A phenylalanine on a loop of the RelE/StbE replicon stabilization toxin lay at the centre of this nanobody's binding site, in a hydrophobic patch bordered by charged residues. The structures and binding effects described here, however plausible, were predicted and not measured.

Target sequence: MEITPLSDFQIAETQTFQKAKTKLDDKLYKKITNIAYPQLRINPFFGHNIKKLKGEFEGVYRYRFGNYRLFYTIEKEKIIVAILDIKHRQKAYD

Starting nanobody sequence: EVQLVESGGGLVQPGRSLTLSCAASGFDFILNSMGWYRQAPGKQRELVAAIPIISIKYADSVKGRFTISRDNAKNSIYLQMNSLRPEDTALYYCALVLLELEDDDEYQKKYWGQGTQVTVSS

Folding the sequences together gives this model.
Amino acid sequence: MEITPLSDFQIAETQTFQKAKTKLDDKLYKKITNIAYPQLRINPFFGHNIKKLKGEFEGVYRYRFGNYRLFYTIEKEKIIVAILDIKHRQKAYD
Amino acid sequence: EVQLVESGGGLVQPGRSLTLSCAASGFDFILNSMGWYRQAPGKQRELVAAIPIISIKYADSVKGRFTISRDNAKNSIYLQMNSLRPEDTALYYCALVLLELEDDDEYQKKYWGQGTQVTVSS
């Protein structure tokens, strides 16, 4: 085959994210796995909710999901999306 | 509230070593960048060493002599300074960069410590 077929990326939850995950309720985590992860498996580089960070965070991507931001890196050679952390957006006067 | 507590500065002779420490607190976001900057009298503040997310960076003038390291459990970074020279004399600042979240965007906010003086003199 002359063309490398597109493969779905594997989601790898890092040890750091596993710790952050324990603070999430089950409903939010199910939304992440049912909505965000399928999109990231198909295309972790571009999408409506995806932004590539710059500056001090170059190499990190973020997926926006409601009031949350899911942060990840991409290991292209291994076809892996490494989930690093999740952060809740705080309101302007919280 | 974000706090940076620096320590380890002092007066040392040329050729000697010194270790700086900086402990960061007041945030719970694991993704961050930390580093050391320095400012000598009459000069602009300059990067010495940084640990961003992807790779460690050093100023050319300190490569091979200085080593930055990080202890994530303590939210602390360290700067091992070997073979010190008089031109390393400066006020050394710890810096922390965090992401601040908005509706559709993120921006980076830098926090500074008060600085610790390093003086290399006979």

That residue, target Phe57, met all three of the binder's complementarity-determining regions (CDRs). Each variant carried mutations in the binder and was compared with its template, the best design up to that point.

The first variant combined Val97Thr, Leu99Ile and Asp103Gly in CDR3. Val97 had touched target Glu56 and Phe57, Leu99 had touched Phe57 and Phe71, and Asp103 had bonded to Arg69 and Arg89. The predicted grip was tighter than before, and this became the template. Thr97 added a hydrogen bond to target Glu56, Ile99 kept both aromatic contacts, and Gly103 gave up the aspartate's bonds. Binder Lys110 gained a salt bridge to target Glu56, while binder Asp105 lost one to Lys51. Better pairing of Glu56 may have helped, but no mutation was tested alone.

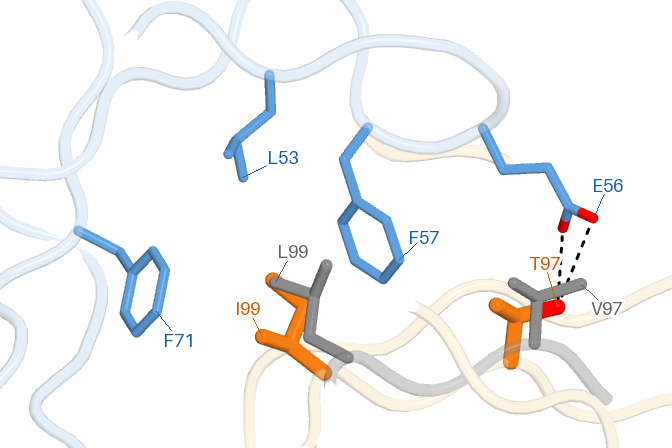
Leu99Ile and Val97Thr, with old side chains gray, new ones orange, and target Leu53, Glu56, Phe57 and Phe71 blue. These views use one predicted model apiece and draw its polar contacts as dashes; the discussion ignores those that don't recur across predictions.

Ile30Leu and Ser33Ile in CDR1 came with Asp104Thr in CDR3. Ile30 had rested on target Thr16, Lys19 and Ala20 and bonded to Asp85, Ser33 had hydrogen-bonded to Glu56, and Asp104 had grazed Arg69. The modelled hold was neither firmer nor looser. Leu30 kept only Thr16, Ile33 traded its hydrogen bond for contact with Phe57, and Thr104 made backbone bonds to target Arg64 and Arg69. Gains and losses may have cancelled.

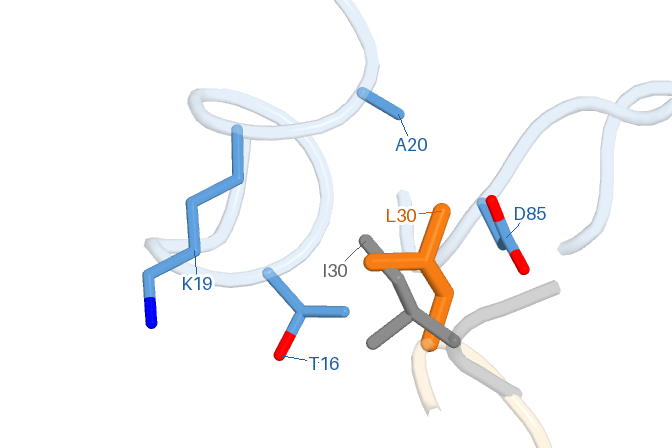
Ile30Leu beside target Thr16, Lys19, Ala20 and Asp85.

Phe29Ser removed a CDR1 ring that lay against target Phe71, Asp85 and Lys87. Predicted affinity was maintained. The serine hydrogen-bonded to Asp85, perhaps making up for the lost packing.

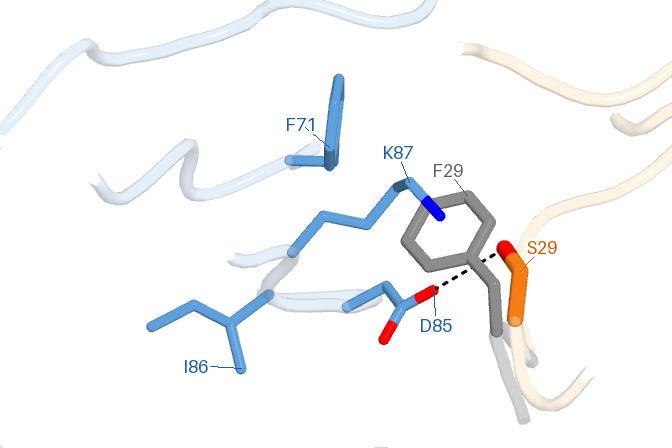
Phe29Ser with target Phe71, Asp85 and Lys87.

Leu101Ile altered a CDR3 residue touching target Arg69, Lys87, His88 and Arg89. The modelled complex appeared as stable as the template's. Isoleucine kept all but His88, suggesting that this contact mattered little.

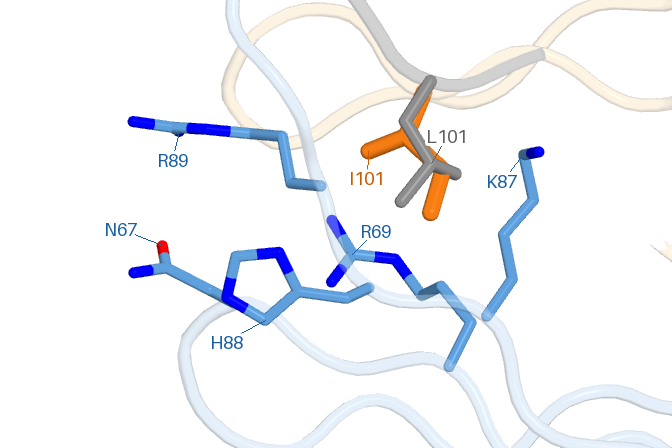
Leu101Ile among target Arg69, Lys87, His88 and Arg89.

Gln108Val replaced a CDR3 glutamine that hydrogen-bonded to the backbone of target Lys54 and leaned on Phe57. The prediction: a worse binder. Valine still reached Phe57, but its side chain could not form the hydrogen bond, which probably explained the loss.

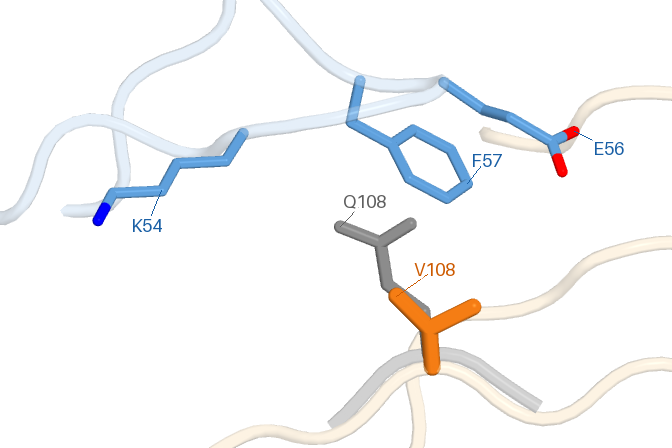
Gln108Val near target Lys54, Glu56 and Phe57.

Pro52His changed a CDR2 proline resting against target Glu56. The computed grip was no tighter or looser than before. Histidine kept the contact and bonded to the Glu56 backbone, possibly gaining little over bonding to water.

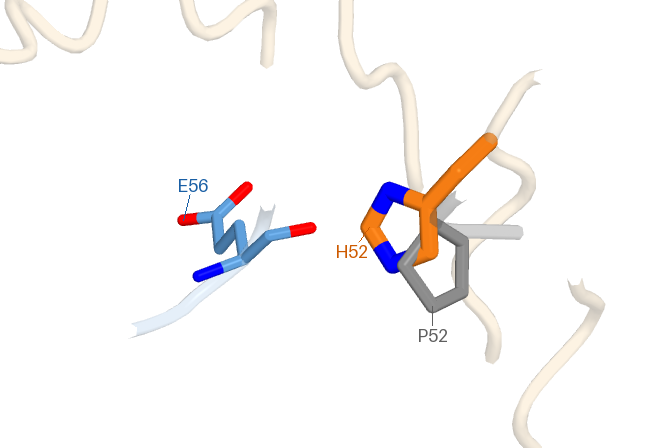
Pro52His next to target Glu56.

Ile54Leu reshaped a CDR2 side chain lying over target Gly59. Judged against the template, the predicted hold was unchanged. Leucine covered the same glycine, so the position of the branch seemed unimportant.

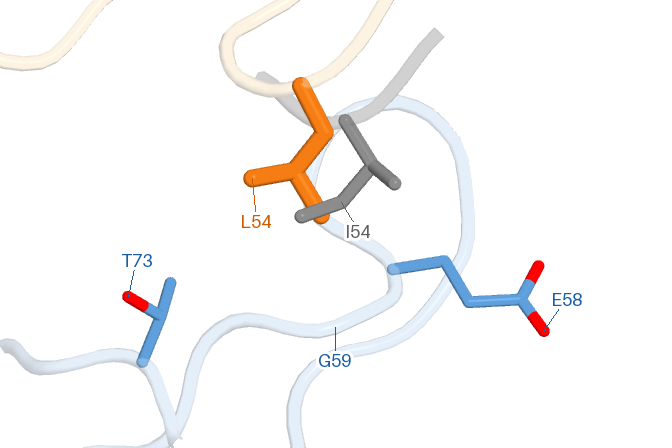
Ile54Leu with target Glu58, Gly59 and Thr73.

Ile53Pro put a ring into CDR2 where isoleucine had met target Phe57 and Val60. Predicted affinity increased, and the mutation was carried forward. Proline preserved both contacts, and neighbouring binder Ile54 now reached Val60 too. By restricting the backbone, proline may have settled the loop against the hydrophobic patch.

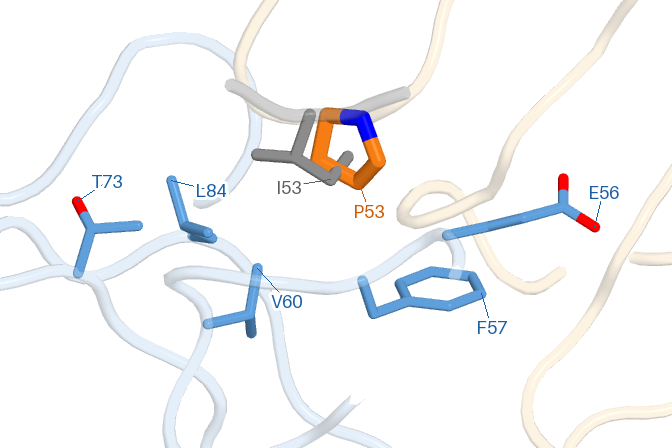
Ile53Pro facing target Phe57, Val60 and Leu84.

Leu31Ile changed a CDR1 residue that touched target Phe57, Phe71 and Asp85, with a backbone bond to the last. The computed complex appeared as stable as that of the new template. Isoleucine retained all of these and added target Val60, while binder Gly103 lost a backbone bond to Arg89. Either aliphatic shape apparently suited the patch.

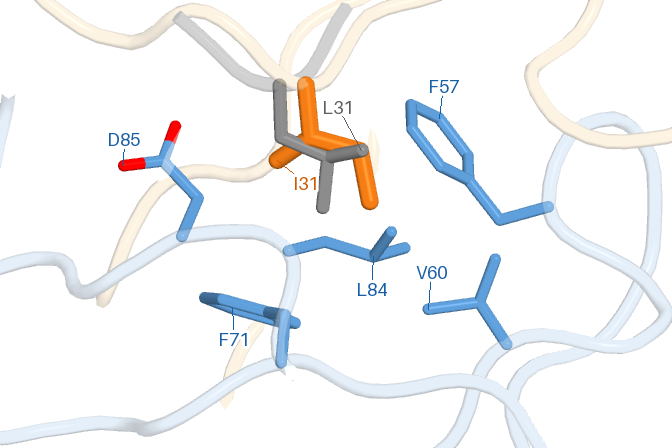
Leu31Ile amid target Phe57, Val60, Phe71 and Asp85.

Asp28Thr removed a CDR1 charge that only brushed target Lys23. The expected result: no change in binding. Threonine found no lasting contact, consistent with a position at the fringe of the interface.

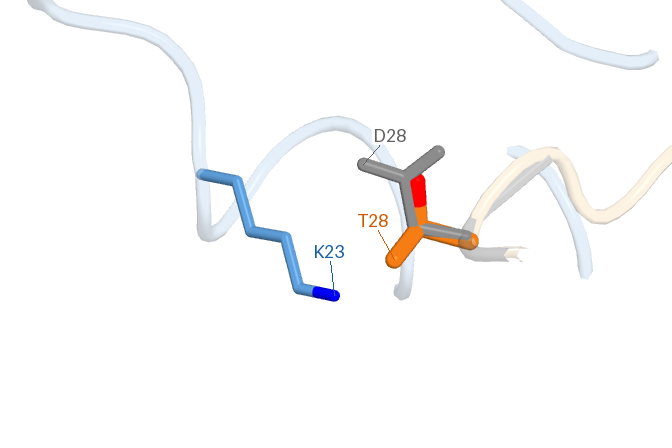
Asp28Thr near target Lys23.

Gly103Ala added a methyl group to a CDR3 residue whose backbone, in this template, bonded to target Arg89. The predicted grip stayed as it was. The bond moved to target Arg69, and binder Asp104 lost its links to both arginines. This stretch seemed able to exchange partners at little cost.

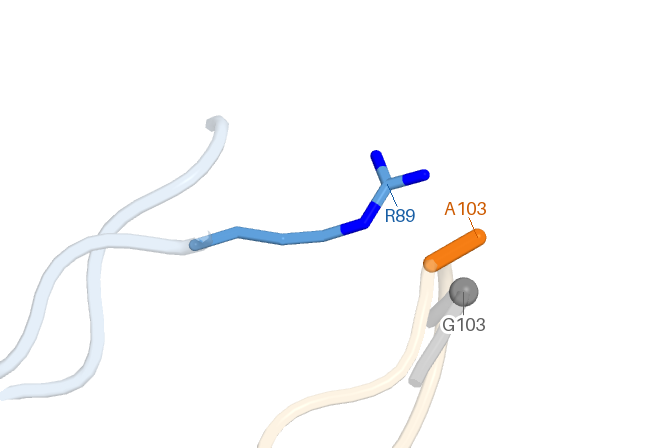
Gly103Ala beside target Arg89.

Leu101Ile was tried again on the template containing Pro53, where leucine still touched target Arg69, Lys87, His88 and Arg89. The modelled hold was neither firmer nor looser. Once more the His88 contact disappeared, and once more it seemed dispensable.

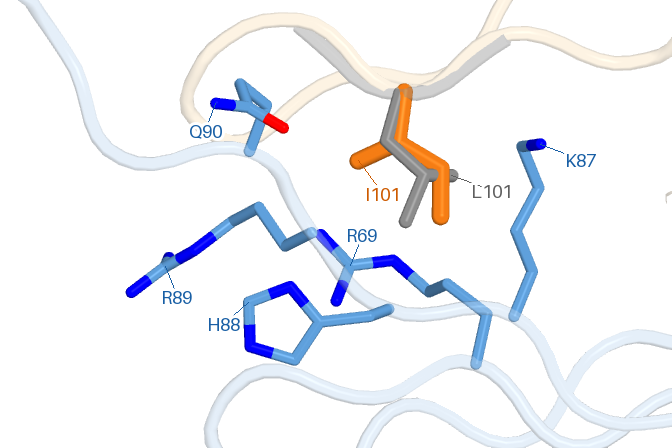
Leu101Ile with target Arg69, Lys87, His88 and Arg89.

Pro52Lys placed a positive charge where proline now only skimmed target Glu56. Computed affinity was maintained. Lysine lay against Glu56 without forming a salt bridge. Binder Thr97 lost its hydrogen bond to that glutamate while binder Gln108 gained one to its backbone, so the contacts may simply have been redistributed.

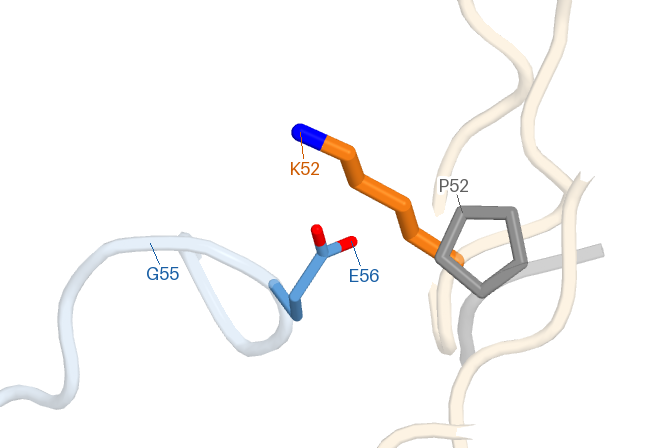
Pro52Lys alongside target Gly55 and Glu56.

Ile54Val shortened the side chain covering target Gly59 and Val60. The modelled complex appeared as stable as before. Valine reached only Gly59, suggesting that the Val60 contact from this position contributed little.

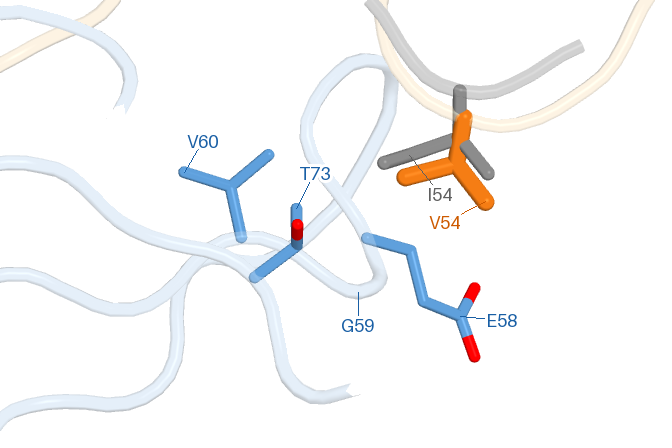
Ile54Val near target Gly59, Val60 and Thr73.

Ile30Gly removed the side chain from a CDR1 residue that touched Thr16 and Lys19 on a target helix and made a backbone bond to Asp85. The prediction: a better binder, which became the template. Glycine made almost no contact, but its neighbours rearranged. Binder Phe29 left target Phe71, Asp85 and Lys87 for Thr16 and Lys19, and binder Leu31 gained target Leu84. The freed space and more flexible backbone probably allowed CDR1 to fit differently.

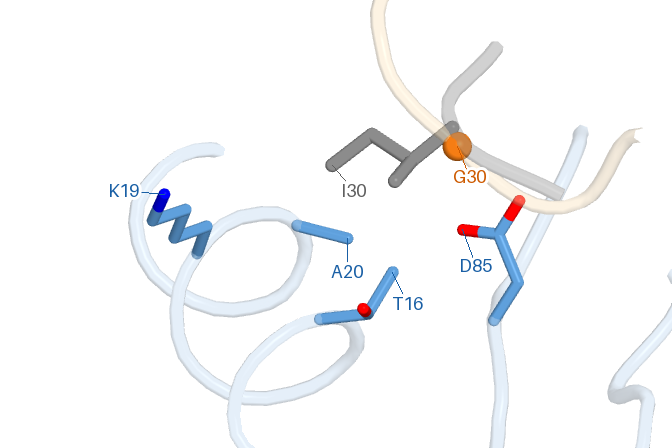
Ile30Gly with target Thr16, Lys19, Ala20 and Asp85.

Ile54Asn, Thr97Phe and Leu101Tyr were introduced together. Ile54 had covered target Gly59 and Val60, Thr97 had bonded to Glu56 and touched Phe57, and Leu101 had lain among Arg69, Lys87, His88 and Arg89. The predicted grip was far looser. Asn54 shifted to target Thr73, Tyr101 kept only the arginines, and Phe97 touched Glu56 and Phe57 without the hydrogen bond. Binder Ser33 also lost its bond to Glu56. Crowding that glutamate while removing its polar partners was one plausible cause, and losing hydrophobic cover at position 54 was another.

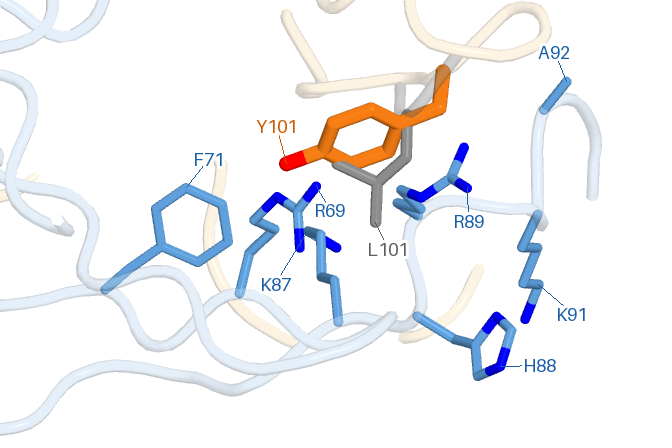
Leu101Tyr, one of the three mutations, among target Arg69, Lys87, His88 and Arg89.

Leu101Tyr was then made alone, replacing the same leucine between target Arg69 and the Lys87 to Arg89 stretch. Against the template, the predicted hold was neither firmer nor looser. Tyrosine again touched only the arginines. Binder Asp104 gained a salt bridge to Arg89, and binder Glu106 lost one to Arg69. The preceding large loss therefore probably came from Ile54Asn, Thr97Phe or the mutations acting together.

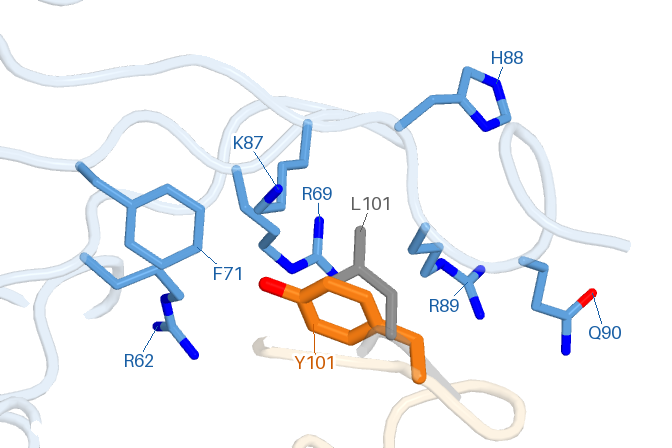
Leu101Tyr with target Arg62, Arg69, Lys87 and Arg89.

The best design overall carried Ile30Gly, Ile53Pro, Val97Thr, Leu99Ile and Asp103Gly. It was predicted to bind far better than the starting nanobody, and its interface was modelled with confidence.

Final sequence: EVQLVESGGGLVQPGRSLTLSCAASGFDFGLNSMGWYRQAPGKQRELVAAIPPISIKYADSVKGRFTISRDNAKNSIYLQMNSLRPEDTALYYCALTLIELEGDDEYQKKYWGQGTQVTVSS

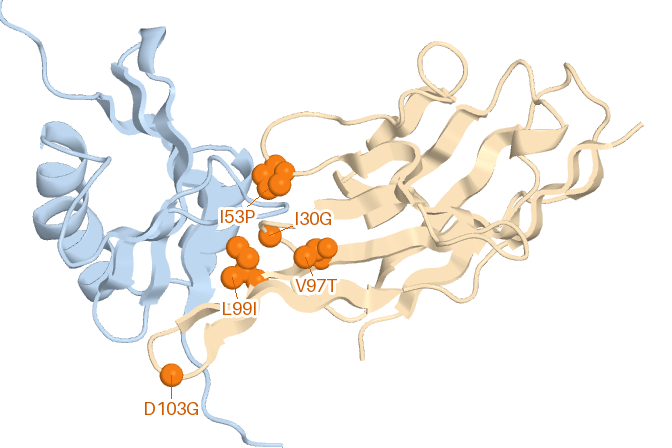
The final complex, with the target pale blue, the binder pale orange and side chains that differ from the start as orange spheres.

The predictions favored compact hydrophobic side chains at binder positions 31, 53 and 99, covering target Phe57 and the nearby Val60, Phe71 and Leu84. Loop shape seemed to matter too, since proline at 53 and glycine at 30 each helped as single mutations. Binder position 54 accepted isoleucine, leucine or valine, and positions 28, 52 and 101 tolerated every single mutation tried.

Around the patch, the favored design offered polar partners: binder Ser33, Thr97 and Lys110 for target Glu56, binder Gln108 for the backbone of target Lys54, and binder Glu106 for target Lys51, Arg62 and Arg69. Of these, only Gln108 was tested alone. The predictions argued against giving up its hydrogen bond for a small hydrophobic side chain, and against combining a bulky ring at 97 with asparagine at 54 and tyrosine at 101.